The starting design was a 70-residue minibinder that laid two helices against a bacterial acylphosphatase.

Target sequence: MKKHFKIKITGRVQGVWYRGSMQKKARQLGLSGFVRNETDGSVYAEAEGEEGKIKELVEWCRHGPELAKVEKVEVQEGAICEYMSFDILR

Starting binder sequence: QSLAYQIVMRLMELYEKIMHHLRHHEEHHHHHHHHHHDEDIRILKIIAKILKKILRRLIKELEAEEELAA

Computed backbone of the complex, before any changes:
């Protein structure tokens, strides 16, 4: 069953290759969606696919890449958008 | 994917492996300062510091370039 989740990551998460690392992980898990930097310093993402795989991605998000210091991960279910791939957005 | 993007991905992977190794080594160490492997660990710490500096600079430049291209 395909699900859609919105993910907000707070901490020292910009300038640490968070978006690139998250894209790699999401693609490995077969998920679609996107990730971008927010002006408030957070990273925002949407992930679509198998719920178990989304949960794996969220667990990865709690740690992030080695250079990151993740303080908070907020998750909210949303509506299916049918993203075709997992992309880094501006 | 650009060559620069692939290089950063590979360097990040290397950095993560080194840091994982260093953390695992510290978990097994108690308080002994006379170990014959201390020189290897010291060298790895130096390599990690250099790699971290290189990565921070490359990430800054590459992510700034992507912001302008969008």
């Amino acid at each position: 069953m395909k699900k859609h989740f919105k993910i907000k990551i707070t901490g020292r998460v910009q300038g640490v290759w968070y978006r690139g690392s998250m894209q790699k992980k999401a693609r490995q898990l077969g998920l679609s969606g996107f990730v971008r930097n927010e002006t408030d310093g957070s990273v925002y993402a949407e992930a679509e696919g198998e719920e178990g795989k989304i949960k794996e991605l969220v667990e990865w998000c709690r740690h992030g890449p080695e250079l990151a210091k993740v303080e908070k991960v907020e998750v909210q279910e949303g509506a299916i958008c049918e993203y075709m791939s997992f992309d880094i957005l501006r | 994917q650009s060559l620069a993007y692939q290089i950063v991905m590979r360097l990040m992977e290397l950095y993560e492996k080194i840091m994982h190794h260093l953390r695992h080594h510290e978990e097994h160490h108690h308080h002994h300062h006379h170990h014959h492997h201390d020189e290897d660990i010291r060298i790895l710490k130096i390599i990690a510091k250099i790699l971290k500096k290189i990565l921070r600079r490359l990430i800054k430049e590459l992510e700034a370039e992507e912001e302008l291209a969008a």

All structures and binding outcomes described here were computed from a model of the interface, not measured.

Binder residues Y5, V8, M9 and M12 of helix 1, with I59 and L62 of helix 2, gathered around target W17. Binder M12, Y15 and K52 rested against target L67, while binder Y15 and M19 met target E66. Salt bridges joined binder E13 to target K24, binder R23 to target E66, and binder E63 to target R19. Each new design was made from, and compared with, the current lead, initially this starting design.

## Design 1: E66Q

My read of the prediction for E66Q was that it probably made no real difference to affinity. Binder E66, on helix 2, only grazed target I88 and R90, and the glutamine similarly brushed target R19 and R90. A charge so loosely engaged apparently contributed little. The starting design remained the current lead.

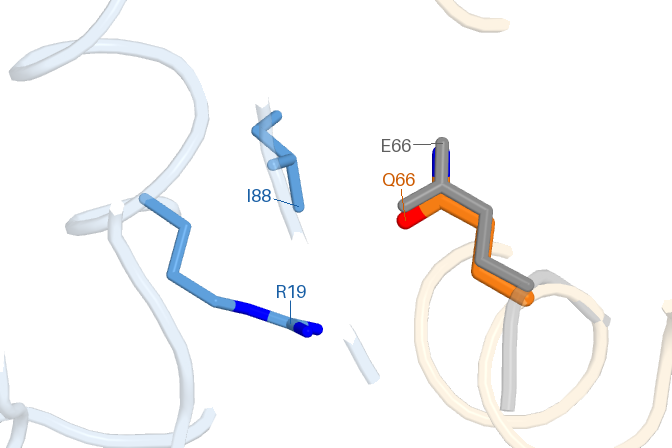
Binder E66Q, with the old side chain in gray, the new one in orange, and target R19 and I88 in blue. In every panel, a dashed line is a polar contact in that particular model; the description keeps to bonds found in a majority of the models.

## Design 2: Y15N

With Y15N, predicted binding suffered badly. The tyrosine on helix 1 had lain against target E66 and L67, but the variant could not be placed reliably, so its contacts were unknown. A short, polar asparagine was presumably a poor cover for the leucine. The substitution was dropped.

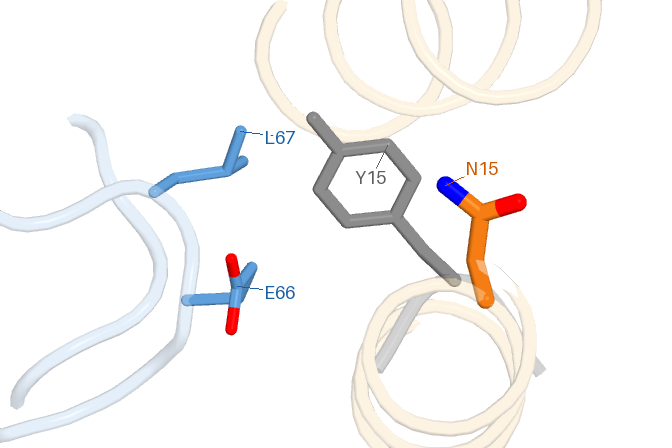
Y15N near target E66 and L67, with the variant laid onto the earlier design's pose.

## Design 3: Y5W

In the Y5W variant, the modelled interaction with the target was weakened. The tyrosine had touched target W17 and I88 and hydrogen-bonded to target Q23; tryptophan kept only W17. Binder M9 also lost target K24, although helix 2 gained contacts with target L67 and Q14. The larger ring may have fitted this space poorly, and it was not kept.

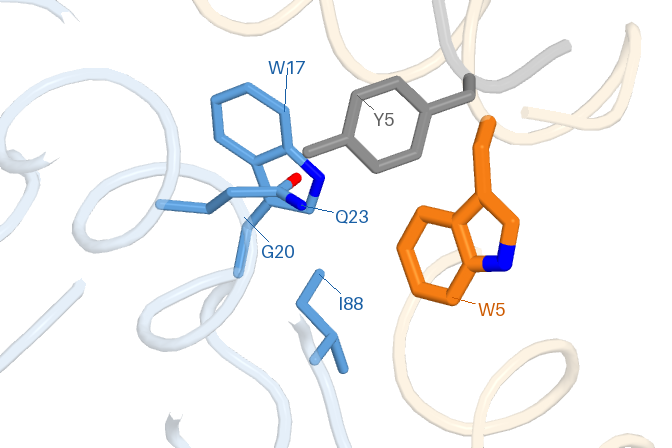
Y5W with target W17, G20, Q23 and I88.

## Design 4: I18A and E67D

Together, I18A and E67D were predicted to leave binding about unchanged. Binder position 18 had no stable hold on the target in either form. At binder position 67, aspartate turned a passing contact with target R19 into a salt bridge, while binder E63 lost its bridge to that arginine. One acid seemed simply to replace another, and the current lead stood.

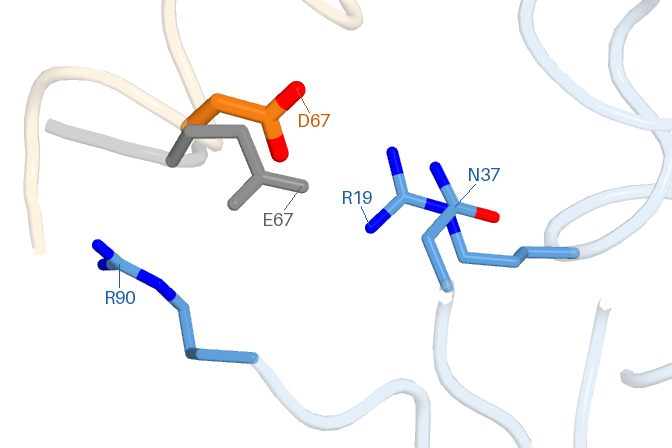
E67D with target R19, N37 and R90.

## Design 5: E13Y and E16R

The prediction for E13Y with E16R read as a probable loss in affinity. On helix 1, the tyrosine gave up the salt bridge to target K24, while the arginine formed one with target E66, which the original glutamate had only skimmed. Binder M9, M12 and M19 lost packing, though helix 2 gained contacts. The disturbance along helix 1 may have outweighed the gains, but neither substitution could be blamed alone. Both were discarded.

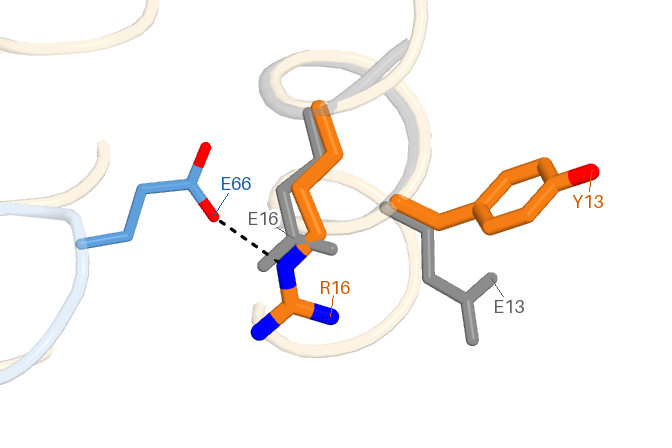
E16R and E13Y with target E66, the old binder laid onto the new pose.

## Design 6: H21R and E66Q

As for H21R with E66Q, computed binding was essentially unaffected. Neither histidine nor arginine at binder position 21 engaged the target steadily, and binder position 66 merely exchanged faint contacts with target I88 and R90 for a faint one with R19. Both sites looked peripheral, and neither substitution was adopted.

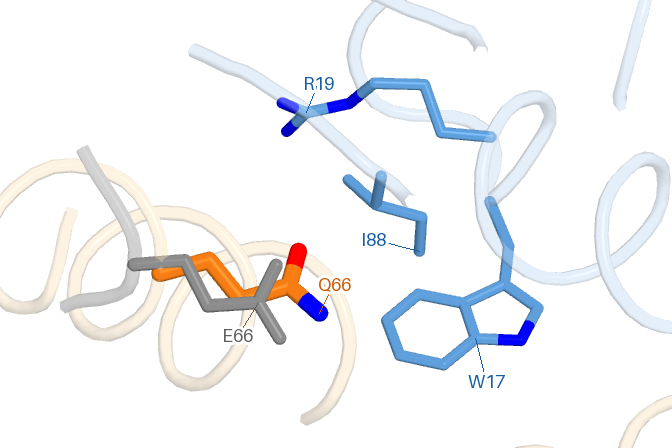
Binder E66Q with target W17, R19 and I88.

## Design 7: Q1S and E63T

In the variant carrying Q1S and E63T, the predicted interaction was weakened. Binder E63 had hydrogen-bonded to the backbone of target G15 and paired with target R19; the shorter, neutral threonine did neither. At the binder's N-terminus, serine lost only glancing contacts with target Q23 and R27. E63T was therefore the likelier cause, although it was not tested alone. The pair was rejected.

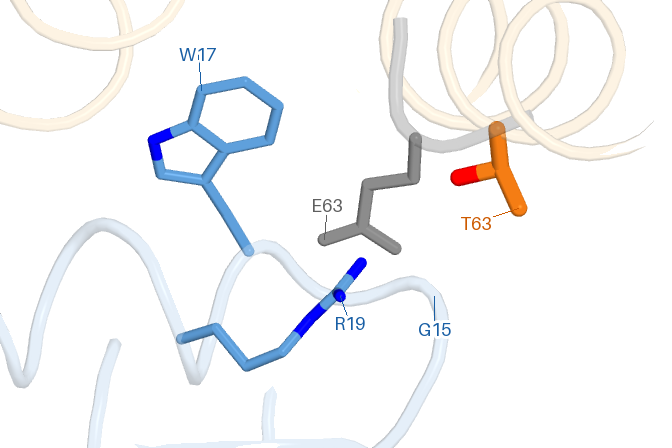
E63T with target G15, W17 and R19.

## Design 8: M12S

In the computational screen, M12S left binding much as it was. The methionine had rested on target W17 and L67, whereas serine scarcely reached target W17 and S21. Binder E16 came against target P65, but also near the like charge of target E66. These contacts did not readily explain why the lost packing cost so little. The current lead kept its methionine.

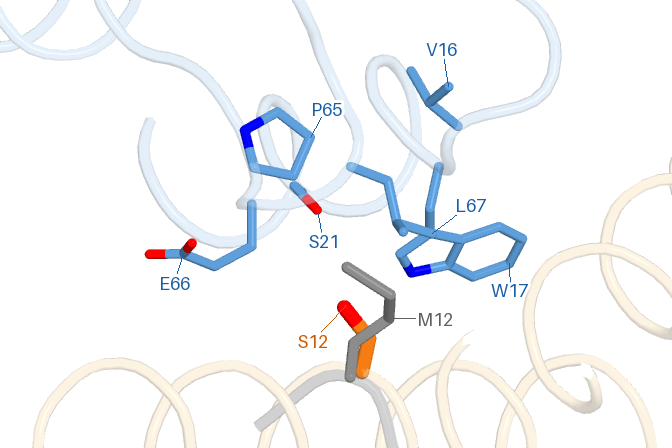
M12S among target V16, W17, S21, P65, E66 and L67.

## Design 9: M9D and Y15L

I read the prediction for M9D with Y15L as a probable gain in affinity. Binder M9 had spread across target W17, G20 and K24; the aspartate instead hydrogen-bonded to W17, whose ring NH can donate to a carboxylate. Leucine preserved the tyrosine's contacts with target E66 and L67, and binder R56 now leaned on that L67 too. Either the new bond or a snugger fit around L67 could have helped. Both substitutions were carried forward as the current lead.

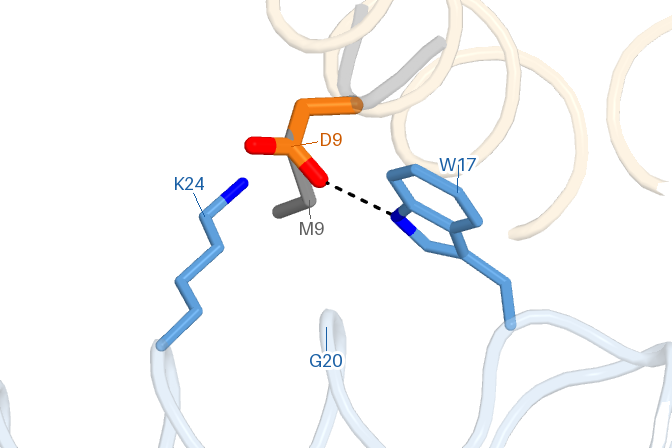
M9D with target W17, G20 and K24.

## Design 10: M12E

With M12E, modelled binding suffered severely. The glutamate stayed against target W17 but left target L67, instead meeting target P65 and hydrogen-bonding to the backbone of target E66. Since serine had been tolerated here in the starting design, losing methionine was an unlikely full explanation. More plausibly, it was costly to tuck a negative charge among nonpolar groups near an acidic target residue. The substitution was dropped.

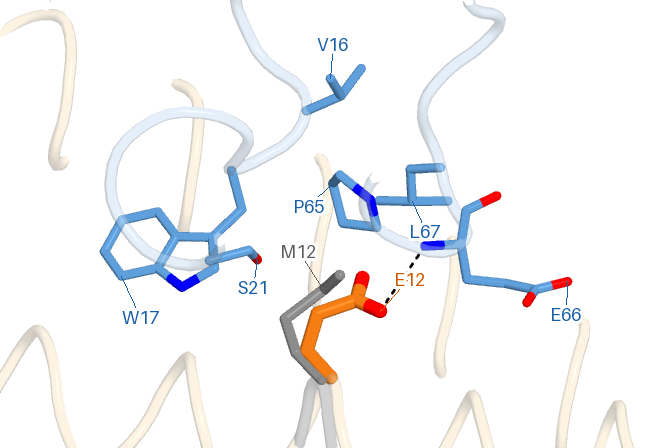
M12E among target V16, W17, S21, P65, E66 and L67.

## Design 11: Y5K and I59V

In the Y5K and I59V variant, the computed interaction was preserved. Lysine lay along target W17, as the tyrosine had, and hydrogen-bonded to target Q23. On helix 2, valine covered target G15, V16 and W17 just as isoleucine did. Helix 1 gained some packing elsewhere, while binder L15 lost target L67 and binder E63 lost its bridge to target R19. These shifts may have cancelled, and the current lead was unchanged.

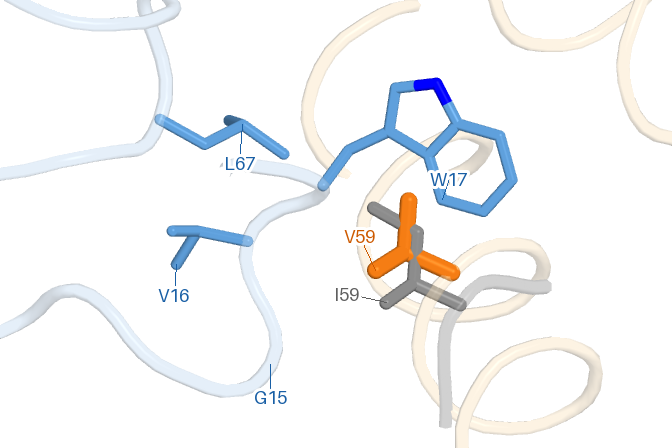
I59V with target G15, V16, W17 and L67.

## Design 12: Y5F

Y5F was predicted to leave binding about the same. In the current lead, binder Y5 rested on target W17; phenylalanine did likewise and also reached target I88. Because the two side chains differ only by a hydroxyl, that group appeared dispensable here. The tyrosine stayed.

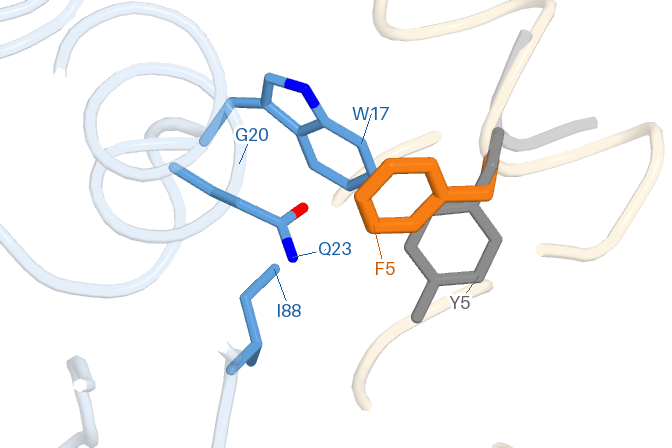
Y5F with target W17, G20, Q23 and I88.

## Design 13: Y5E and K45R

My read on Y5E with K45R was probably no real difference in predicted affinity. Even glutamate maintained the contact with target W17, and binder M12 picked up target P65. Position 45 on helix 2 made no lasting contact before or after. Binder position 5 thus seemed not to need a ring, perhaps because the methylene groups of a flexible side chain could serve. Neither substitution was kept.

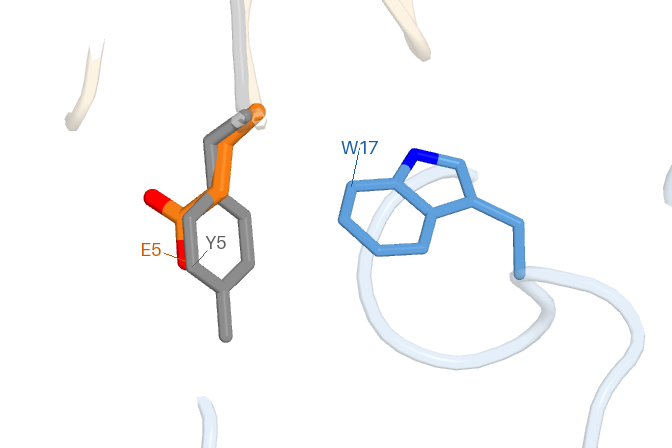
Y5E beside target W17.

## Design 14: L15F and K52L

When L15F was combined with K52L, predicted binding suffered. Both new side chains retained their predecessors' partners: target E66 and L67 for position 15, and target L67 for position 52. However, binder R56 came off that leucine, and binder E63 lost its salt bridge to target R19. Reshaping the cluster around target L67 may have shifted helix 2, though the substitutions' effects could not be separated. Both were set aside.

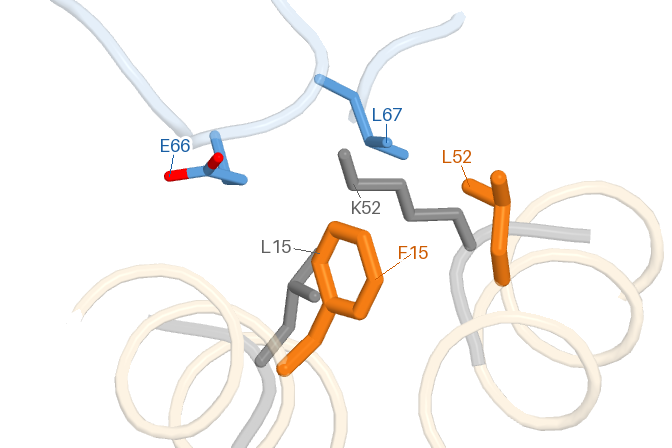
L15F and K52L with target E66 and L67.

## Design 15: L62V

In the L62V variant, the modelled interaction with the target was strengthened. This helix 2 position sat against target W17 as either leucine or valine, and over on helix 1, binder E16 gained a hydrogen bond to the backbone of target E66. The smaller side chain may have let the helices settle more comfortably around the tryptophan. This design became the current lead, adding L62V to M9D and Y15L.

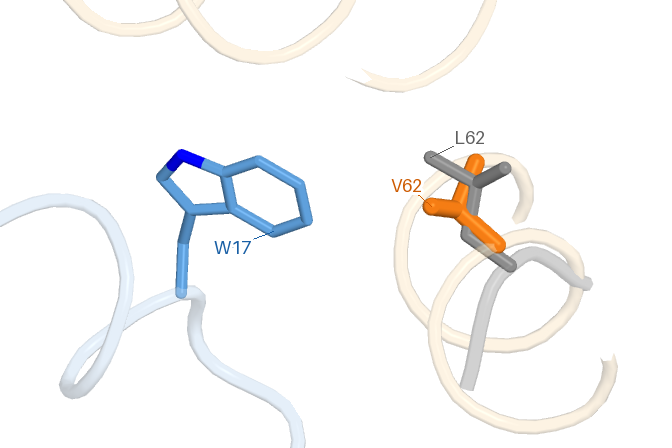
L62V beside target W17.

## Design 16: R10M and H24R

The screen predicted little change in binding from R10M with H24R. Neither helix 1 position held a steady contact with the target, before or after. Binder Y5 slipped off target I88, which it touched in the current lead, at no apparent cost. The pair was not carried forward.

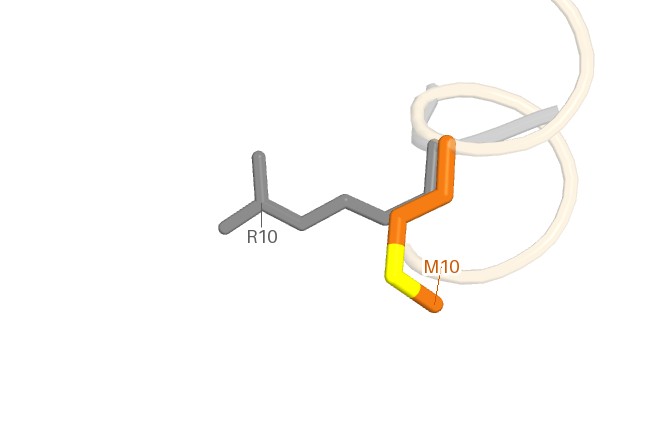
R10M, with no target residue near enough to be drawn.

## Design 17: L15R

The prediction for L15R pointed to a probable loss in affinity. Leucine had nestled against target E66 and L67, but arginine hardly touched either, and binder R56 lost its contact with target L67. No salt bridge to target E66 formed despite the opposite charges. Taken with Y15N, this suggested that the site called for nonpolar surface. The leucine was retained.

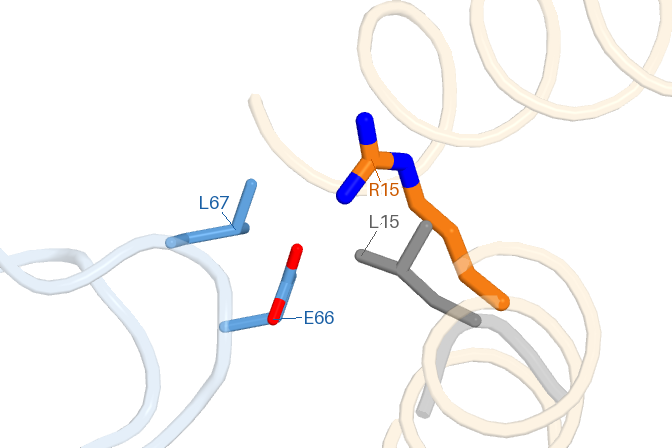
L15R with target E66 and L67.

## Design 18: L68V and A70L

With L68V and A70L, computed binding was largely unaffected. Binder position 68 had no steady partner in either form. At the C-terminus, leucine lay against target R90, which alanine had only brushed, but packing from a presumably mobile chain end may be worth little. The current lead stood.

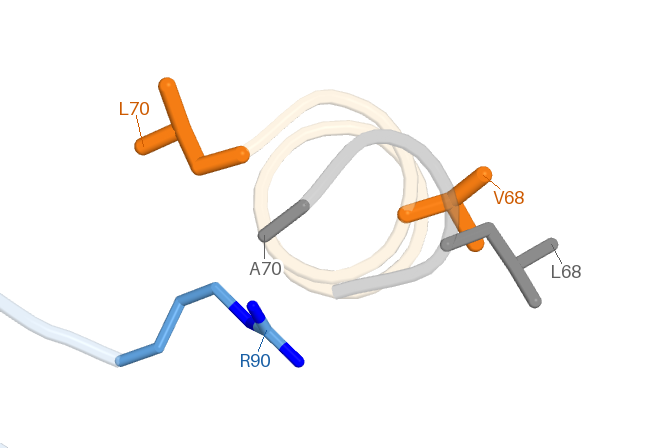
A70L and L68V with target R90.

## Design 19: D9Y and E16R

In the D9Y and E16R variant, the predicted interaction was weakened. In the current lead, binder D9 formed a salt bridge with target K24; tyrosine replaced this with packing and a hydrogen bond, and binder E13 lost its own bridge to that lysine. Arginine only skimmed target E66, giving up the glutamate's packing and backbone hydrogen bond, and binder Y5 left target I88. Either substitution could have been responsible, and neither was kept.

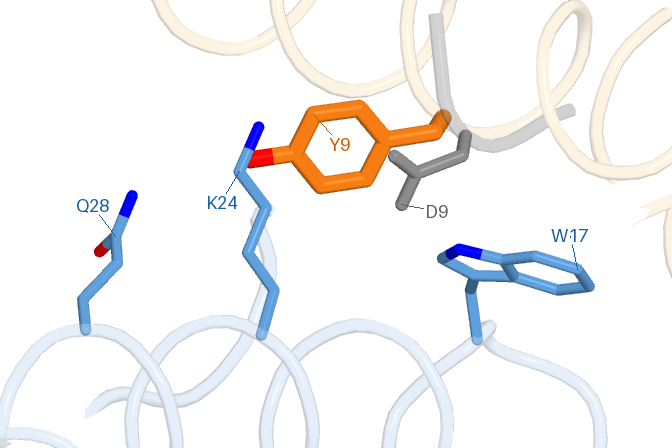
D9Y with target W17, K24 and Q28.

## The resulting binder

The best design overall was design 15, carrying M9D, Y15L and L62V. It was predicted to bind far better than the starting design, and its interface was modelled with confidence.

Final binder sequence: QSLAYQIVDRLMELLEKIMHHLRHHEEHHHHHHHHHHDEDIRILKIIAKILKKILRRLIKEVEAEEELAA

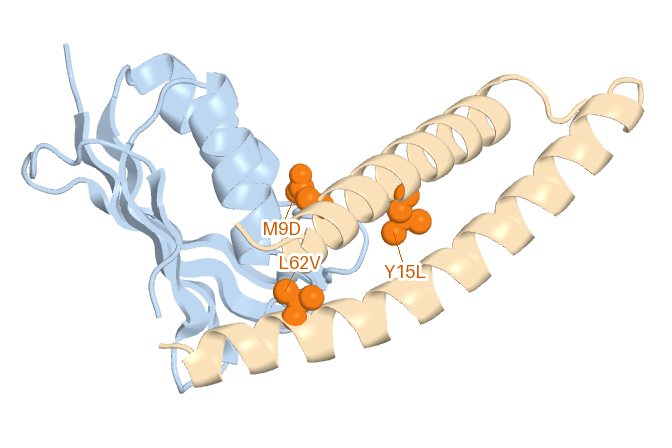
The whole final complex, with the target in pale blue, the binder in pale orange, and the M9D, Y15L and L62V side chains as orange spheres.

The predictions favored a binder that surrounded target W17 and L67 with well-fitted, mostly nonpolar side chains. Binder positions 5, 8, 12, 59 and 62 enclosed target W17, with valine preferred to leucine at 62. Position 5 accepted tyrosine, phenylalanine and, in paired substitutions, lysine or glutamate. Binder positions 12, 15, 52 and 56 covered target L67, and position 15 needed a largely hydrophobic side chain such as leucine or tyrosine.

Around that core, the favored design placed acids at binder positions 9 and 13 facing target K24, and at 63 and 67 facing target R19. Binder R23 paired with target E66, and binder E16 bonded to that residue's backbone. Support for these polar positions came from modelled contacts and paired substitutions, so their individual worth was less certain.

The predictions argued against asparagine or arginine at binder position 15, glutamate at 12 and tryptophan at 5. More tentatively, they disfavored arginine at 16, L15F combined with K52L, and replacing the acids at 9, 13 or 63. Substitutions away from the interface or among the binder's last few residues made little predicted difference.